# Side-chain swaps in a minibinder against a bacterial DUF3168 protein

The target is a bacterial DUF3168 domain-containing protein.

Target sequence: MIDVTLNIANQLAEIVPDAIIYREQQEQSFEEPSFYIYEIQSNSKDELMDYQMRSHLYCVVWFPDSSLDDPGVKEQCENMRQKLLDEFSFIDGLQVKVLNKEAKINENTLNLTFKIRYRVTKPQENNQLKELQTNGGLKNG

Starting minibinder: NLFLEGKSLKELKKEFRFLYAQSKSNHEDLEKLLEEFKEAAKQIEDEADRKELERILENSKKDYEEFRKKVLSQ

Folding the sequences together gives this model.
């Protein structure tokens, strides 16, 4: 089974070493600075030869460190926006491009939406899953 | 299970940022969040603070409408 969220988190950790990354909803405030990753929607489309095309629409949220004044939260979000637009382009663990990146800053929080797509064999047959090795961690809350 | 009574504007802003990010994936949760924070805004006696929270809620409602358009266009 493919853990798409873990692969996204690992790629973010390559770009931002030592990043704190959440994937689960939290009752209390996230640590800052941090990423929060969630899937907006996914779909599957059957193809010939028992292949299935899977598509995932994701959001990556980044919370700046609100305790810092230099740089302040606005500049932090602008810098992270530029960094992700420049560098978050390929998911190594899935060998897929990051498609349709759109970044928006709302109330001092950066939001990046994007799409990924990949092909698998249908679930009733052997799924071919490449093993993934990462140095980054995913913080579950 | 949002608990907003007695919170300062600073605390309300921080909680809203956090909860808004988590609520965008579910329309009912987002609507409930906005309603709860609207009620919290009414309880703020200082007009400048109340207006600031109301501004944040309105900006986030617009942000959410754009987000939904994007999701529906996918």
């Amino acid at each position: 089974m493919i853990d798409v969220t873990l692969n996204i988190a690992n790629q973010l950790a390559e770009i931002v070493p030592d990043a704190i990354i959440y994937r689960e909803q939290q009752e209390q405030s996230f640590e800052e600075p941090s990423f929060y990753i969630y899937e907006i929607q996914s779909n599957s489309k059957d193809e010939l030869m028992d292949y299935q095309m899977r598509s995932h629409l994701y959001c990556v949220v980044w919370f700046p460190d609100s305790s810092l004044d230099d740089p302040g939260v606005k500049e932090q979000c602008e810098n992270m926006r530029q960094k992700l637009l420049d560098e978050f382009s390929f998911i190594d663990g899935l060998q897929v491009k990051v498609l349709n990146k759109e970044a928006k800053i709302n109330e001092n929080t950066l939001n990046l939406t994007f799409k990924i797509r990949y092909r698998v064999t249908k679930p009733q047959e052997n799924n071919q899953l490449k093993e993934l090795q990462t140095n980054g961690g995913l913080k579950n809350g | 299970n949002l608990f907003l009574e007695g919170k300062s504007l600073k605390e309300l802003k921080k909680e809203f940022r956090f909860l808004y990010a988590q609520s965008k994936s579910n329309h009912e949760d987002l609507e409930k969040l906005l309603e709860e924070f609207k009620e919290a805004a009414k309880q703020i006696e200082d007009e400048a603070d109340r207006k600031e929270l109301e501004r944040i809620l309105e900006n986030s409602k617009k942000d959410y409408e754009e987000f939904r358009k994007k999701v529906l266009s996918q």

All structures here are predicted, and every effect reflects a model's assessment of the interface rather than a measurement.

## Helix 1 and the target loop around Phe30

Trial 1 makes Arg17→Ile + Phe18→Arg in the binder's first helix. Arg17 forms a salt bridge with target Glu32 and a hydrogen bond with target Thr109, while Phe18 rests against target Gln26 and Phe30. The pair ranks far worse, leaving the starting design as the template, meaning the best design so far. No reliable pose emerges, and the two effects cannot be separated.

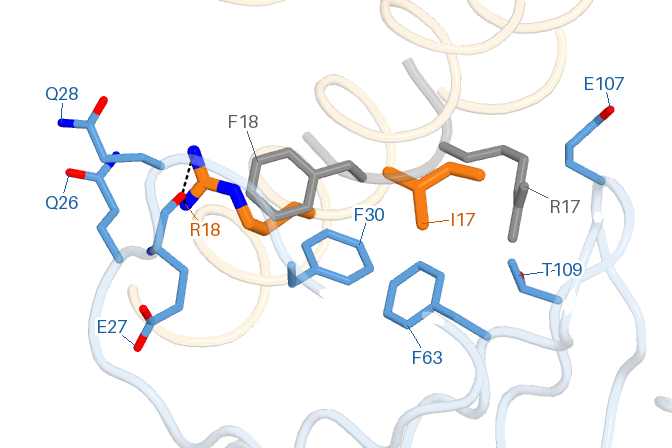
Arg17→Ile + Phe18→Arg, with old side chains gray, new ones orange, and target residues including Gln26, Phe30 and Thr109 blue. Here and below, any dashes link polar atoms that lie close in one sampled model; the text goes by what most predictions agree on, which may be fewer bonds.

Trial 2 combines Phe3→Lys + Lys24→Phe. Phe3, in a loop, has no steady target contact, and Lys24 in helix 1 only grazes target Tyr38 and Asn111. Predicted affinity drops sharply. The binder cannot be placed with confidence, which those sparse contacts do not explain.

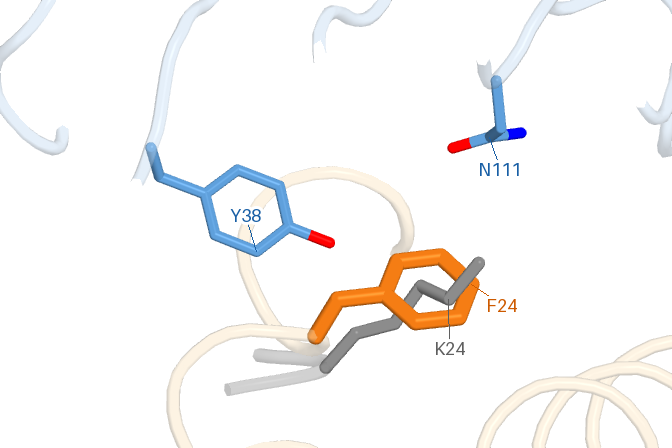
Lys24→Phe beside target Tyr38 and Asn111.

Trial 3, Phe18→His, replaces the ring lying against target Gln26 and Phe30. It ranks better and becomes the template. His18 nestles among target Ser29, Phe30, Glu32 and Phe63, hydrogen-bonding to Glu32 and the Phe30 backbone. Several other contacts shift too, but histidine probably suits this loop because it adds polar atoms to a flat packing surface.

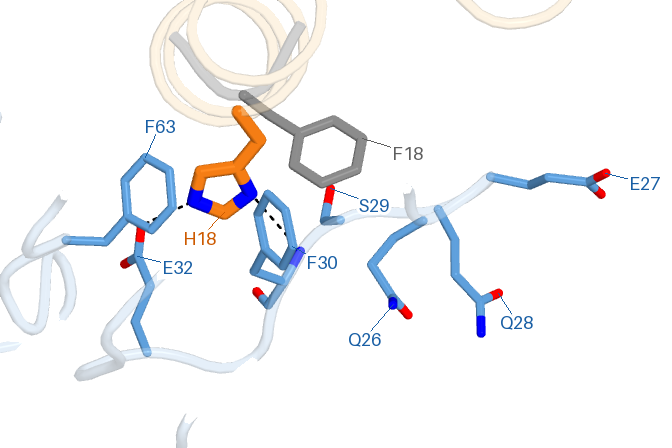
Phe18→His among target Ser29, Phe30, Glu32 and Phe63.

## Packing and polar contacts along helices 1 and 3

In trial 4, Phe67→Val shrinks a helix 3 residue that leans on target Ile40. The swap is expected to reduce affinity greatly. Valine makes no steady contact, and the salt bridge from binder Glu66 to target Lys104 is among the neighbouring losses. The large ring may help seat this whole stretch of helix.

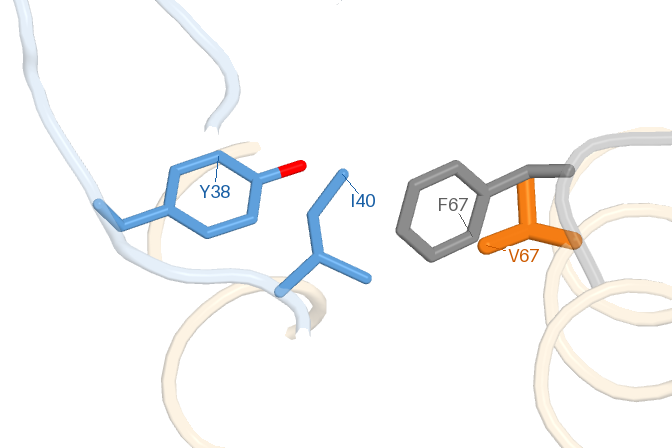
Phe67→Val near target Tyr38 and Ile40.

Trial 5 is Gln22→Ser + Ile56→Arg. Gln22 in helix 1 touches target Gln25, Phe30 and Tyr36, and Ile56 in helix 3 touches target Glu107. The result ranks far worse. Arg56 gains a salt bridge to that glutamate, but Ser22 hardly reaches the target. Lost packing is a plausible cause, though neither swap is tested alone.

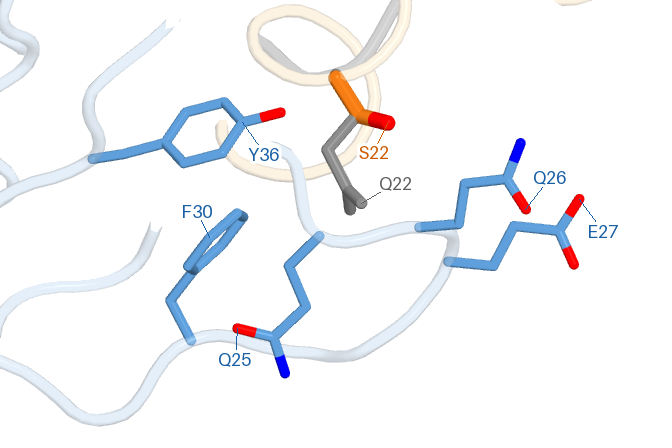
Gln22→Ser with target Gln25, Gln26, Phe30 and Tyr36.

Trial 6 applies Lys14→Arg where helix 1 lies against target Glu32. The ranking is about the same, so lysine stays. Arginine adds a salt bridge to target Glu32 and a hydrogen bond to the target Phe30 backbone, gains perhaps offset by the cost of removing water from charged groups.

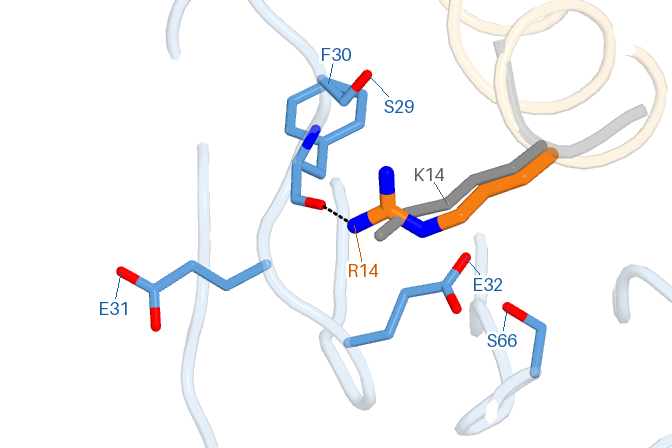
Lys14→Arg near target Phe30 and Glu32.

Trial 7, Gln22→His, revisits the contact with target Gln25, Phe30 and Tyr36. Predicted affinity holds level and the template is unchanged. His22 lies against target Gln28 instead, suggesting that another sizeable side chain can find a substitute contact.

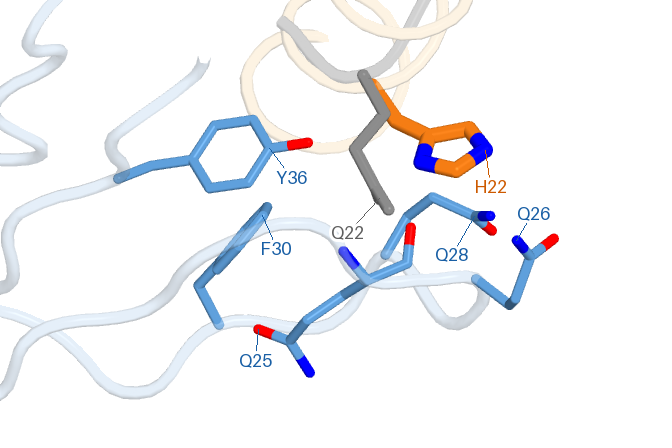
Gln22→His with target Gln25, Gln28, Phe30 and Tyr36.

In trial 8, Asp63→Glu lengthens a helix 3 residue that pairs with the charge of target Lys104 and touches target Asn106. It ranks far worse. Glu63 keeps the asparagine contact, but both it and binder Glu66 lose their bridges to the lysine. The position of the charge seems to matter, down to one methylene group.

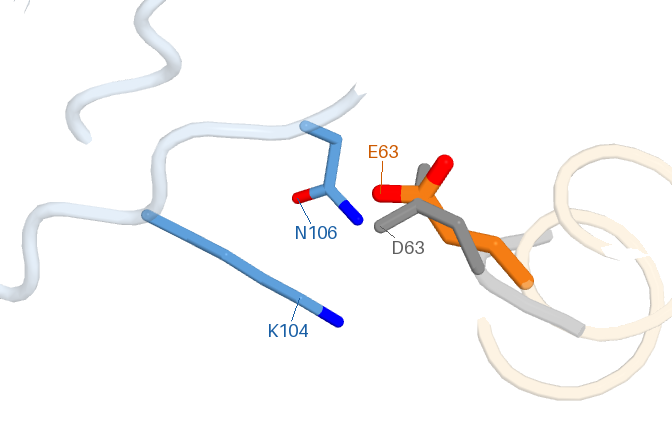
Asp63→Glu facing target Lys104 and Asn106.

Trial 9 tries His18→Ile at the residue hydrogen-bonded to target Glu32 and the Phe30 backbone. Affinity is expected to fall. Isoleucine still meets target Phe30 and Phe63, but its side chain cannot form hydrogen bonds. Like the comparison with phenylalanine, this suggests the site rewards more than hydrophobic packing.

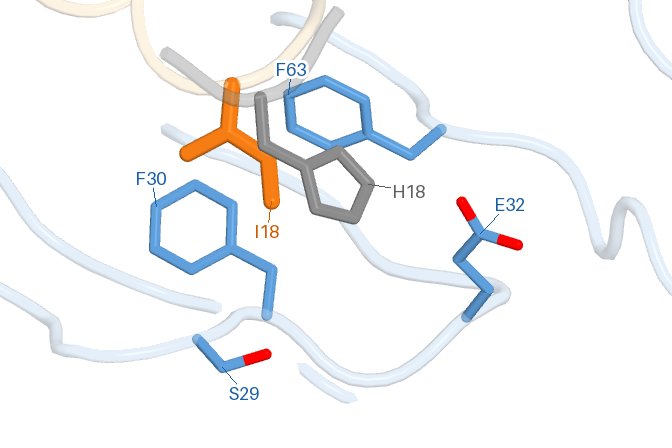
His18→Ile among target Ser29, Phe30, Glu32 and Phe63.

Trial 10, Asp63→Gly, removes the side chain facing target Lys104 and Asn106. The design ranks far below the template. Gly63 has no steady contact and binder Glu66 again loses its salt bridge, although binder Arg17 regains a hydrogen bond to target Thr109. The lost charge pairing probably dominates, and glycine may also loosen the helix.

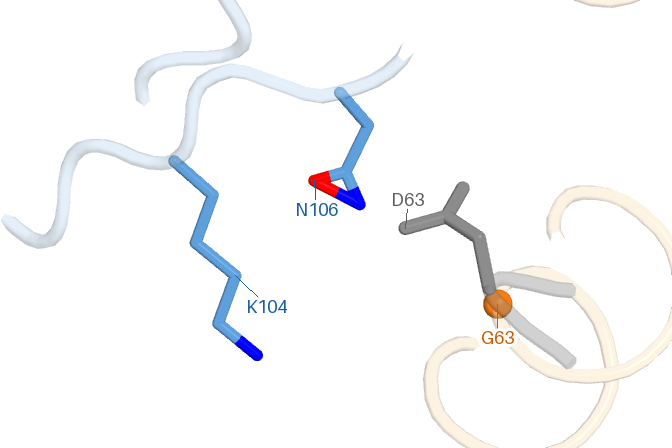
Asp63→Gly opposite target Lys104 and Asn106.

## Helix 3 near target Glu102 and Glu107

Trial 11 is Lys70→Asn, where the lysine makes a salt bridge with target Glu102 and a hydrogen bond with target Thr113. The ranking barely moves, and the swap is not kept. Asn70 has no lasting contact, so the lysine's polar interactions apparently contribute little overall.

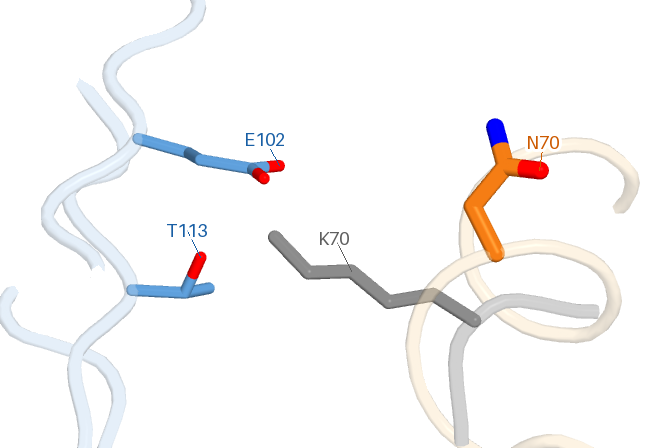
Lys70→Asn near target Glu102 and Thr113.

In trial 12, Ile56→Tyr enlarges the residue resting on target Glu107. This is expected to reduce affinity. Tyrosine touches the same glutamate, and binder Arg17 and Asn59 even gain contacts, so the contacts leave the decline unexplained.

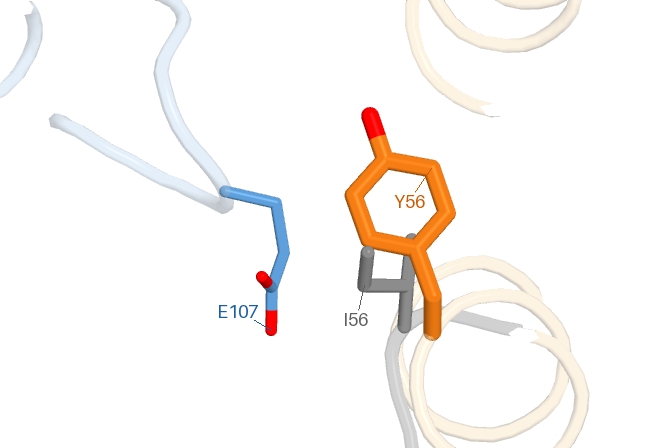
Ile56→Tyr against target Glu107.

Trial 13, Lys70→Phe, puts a ring in place of the partner of target Glu102 and Thr113. It is expected to enhance affinity and joins His18 in the template. Phe70 lies on target Leu57 and Thr113. Since asparagine here makes little difference, the gain probably comes from covering nonpolar strand surface rather than from removing the charge.

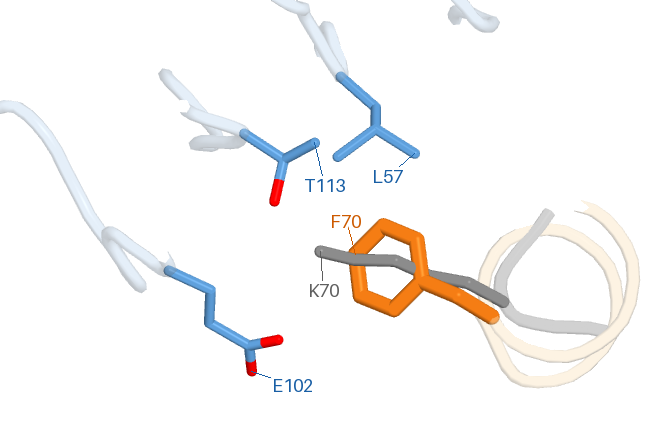
Lys70→Phe with target Leu57, Glu102 and Thr113.

## The target's strands and flanking loops

Trial 14 makes Tyr20→Ser in helix 1, where the tyrosine just brushes target Asn106. It ranks worse. Ser20 makes no steady contact, and binder His18 and Gln22 lose some of theirs while Leu19 and Ala21 gain others. The tyrosine may act indirectly by setting how the helix sits.

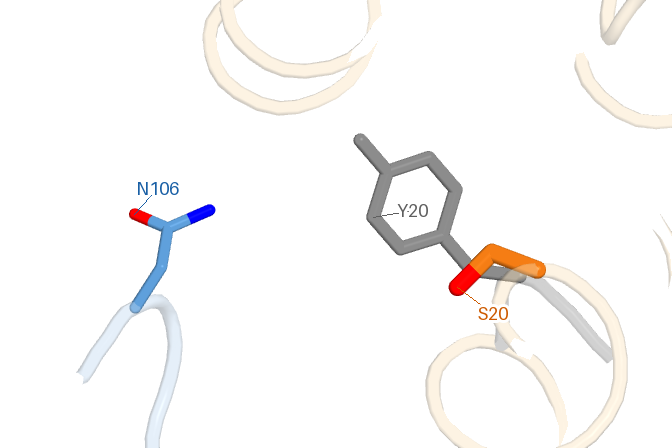
Tyr20→Ser near target Asn106.

Trial 15, Asp63→Leu + Glu66→Arg, replaces both helix 3 acids that pair with target Lys104. A large loss of affinity is predicted. The binder adopts a different pose, with both new residues against target Phe63 and Arg66 bridging to target Glu107. Losing the acidic pair plausibly undoes the original placement, and the new contacts do not compensate.

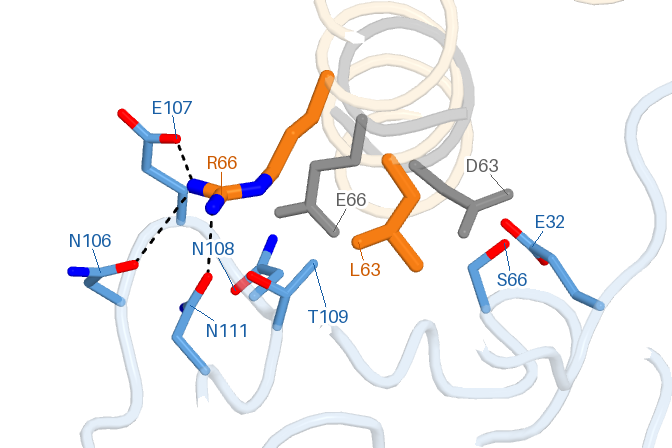
Asp63→Leu + Glu66→Arg near target Ser66, Glu107 and Thr109, with the old binder laid onto the new pose.

Trial 16 makes two loop swaps, Asn1→Ser + Ser25→Leu. Asn1 has no steady target contact, whereas Ser25 touches target Tyr36 and Tyr38 and hydrogen-bonds to the former. The pair ranks better, and both swaps enter the template. Leu25 gives up that bond and settles on target Tyr38 and Ile40, while binder Ala21 regains contact with target Val61. Ser1 remains uninvolved, so hydrophobic packing by leucine is the likelier explanation, though no variant isolates it.

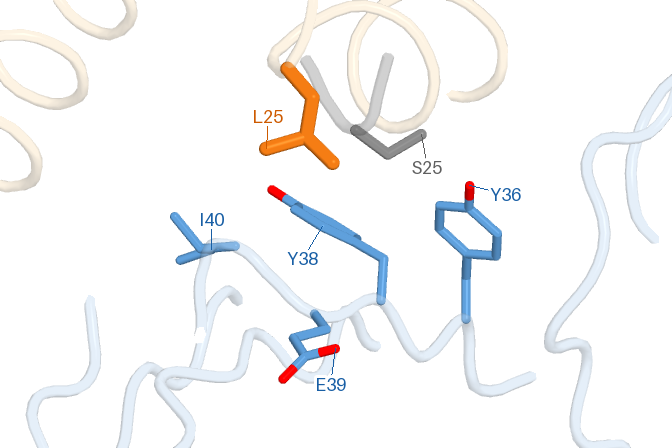
Ser25→Leu beside target Tyr36, Tyr38 and Ile40.

Trial 17 brings Leu19→Gln + Gln22→Met to helix 1. Leu19 has no steady partner, while Gln22 touches target Gln25, Phe30 and Tyr36 and hydrogen-bonds to the target Gln26 backbone. Predicted affinity is essentially unchanged, and neither swap is retained. Gln19 finds no partner either. Met22 loses the bond to Gln26 but preserves the packing, suggesting that filling this space matters more than polarity.

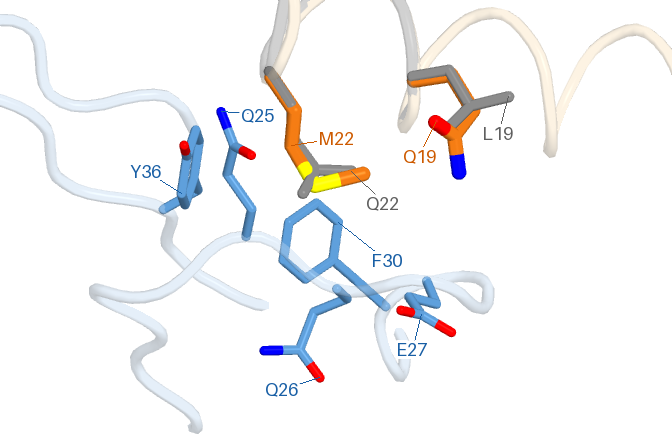
Leu19→Gln + Gln22→Met with target Gln25, Gln26, Phe30 and Tyr36.

Trial 18 is Asn59→Ser + Arg68→Val in helix 3. Asn59 touches and hydrogen-bonds to target Glu107, and Arg68 has no steady target contact. The pair ranks level with the template, which stays. Serine keeps both interactions and Val68 adds none, which probably explains the tie.

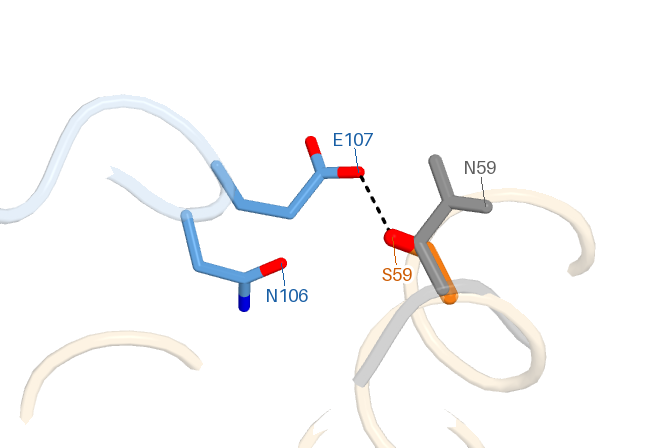
Asn59→Ser near target Asn106 and Glu107.

## The whole interface

The best design comes from trial 16 and carries Asn1→Ser + Phe18→His + Ser25→Leu + Lys70→Phe. It ranks far better than the start, with a confidently predicted interface.

Final sequence: SLFLEGKSLKELKKEFRHLYAQSKLNHEDLEKLLEEFKEAAKQIEDEADRKELERILENSKKDYEEFRKFVLSQ

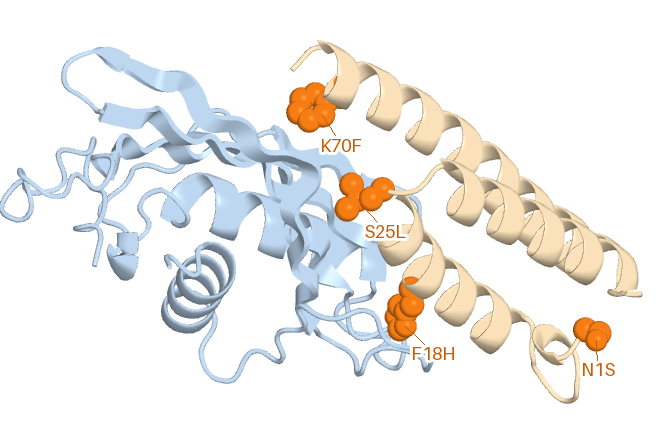
The final complex, with the target pale blue, the binder pale orange and side chains that differ from the start as orange spheres.

The predictions favor large hydrophobic side chains over the target's strands: binder Phe67 on target Ile40, Phe70 on target Leu57 and Thr113, and probably Leu25 on target Tyr38 and Ile40. They also favor two specific polar arrangements, with binder His18 packing and hydrogen-bonding at target Phe30 and Glu32, and the short acid Asp63 joining Glu66 at target Lys104.

Binder position 22 appears to accept several sizeable side chains, and positions 14 and 59 tolerate the conservative swaps tried. The models argue against shrinking Phe67 or Tyr20, lengthening or removing the acid at 63, putting a purely nonpolar residue at 18, or replacing Ile56 with tyrosine. An extra salt bridge alone is no assurance of higher predicted affinity.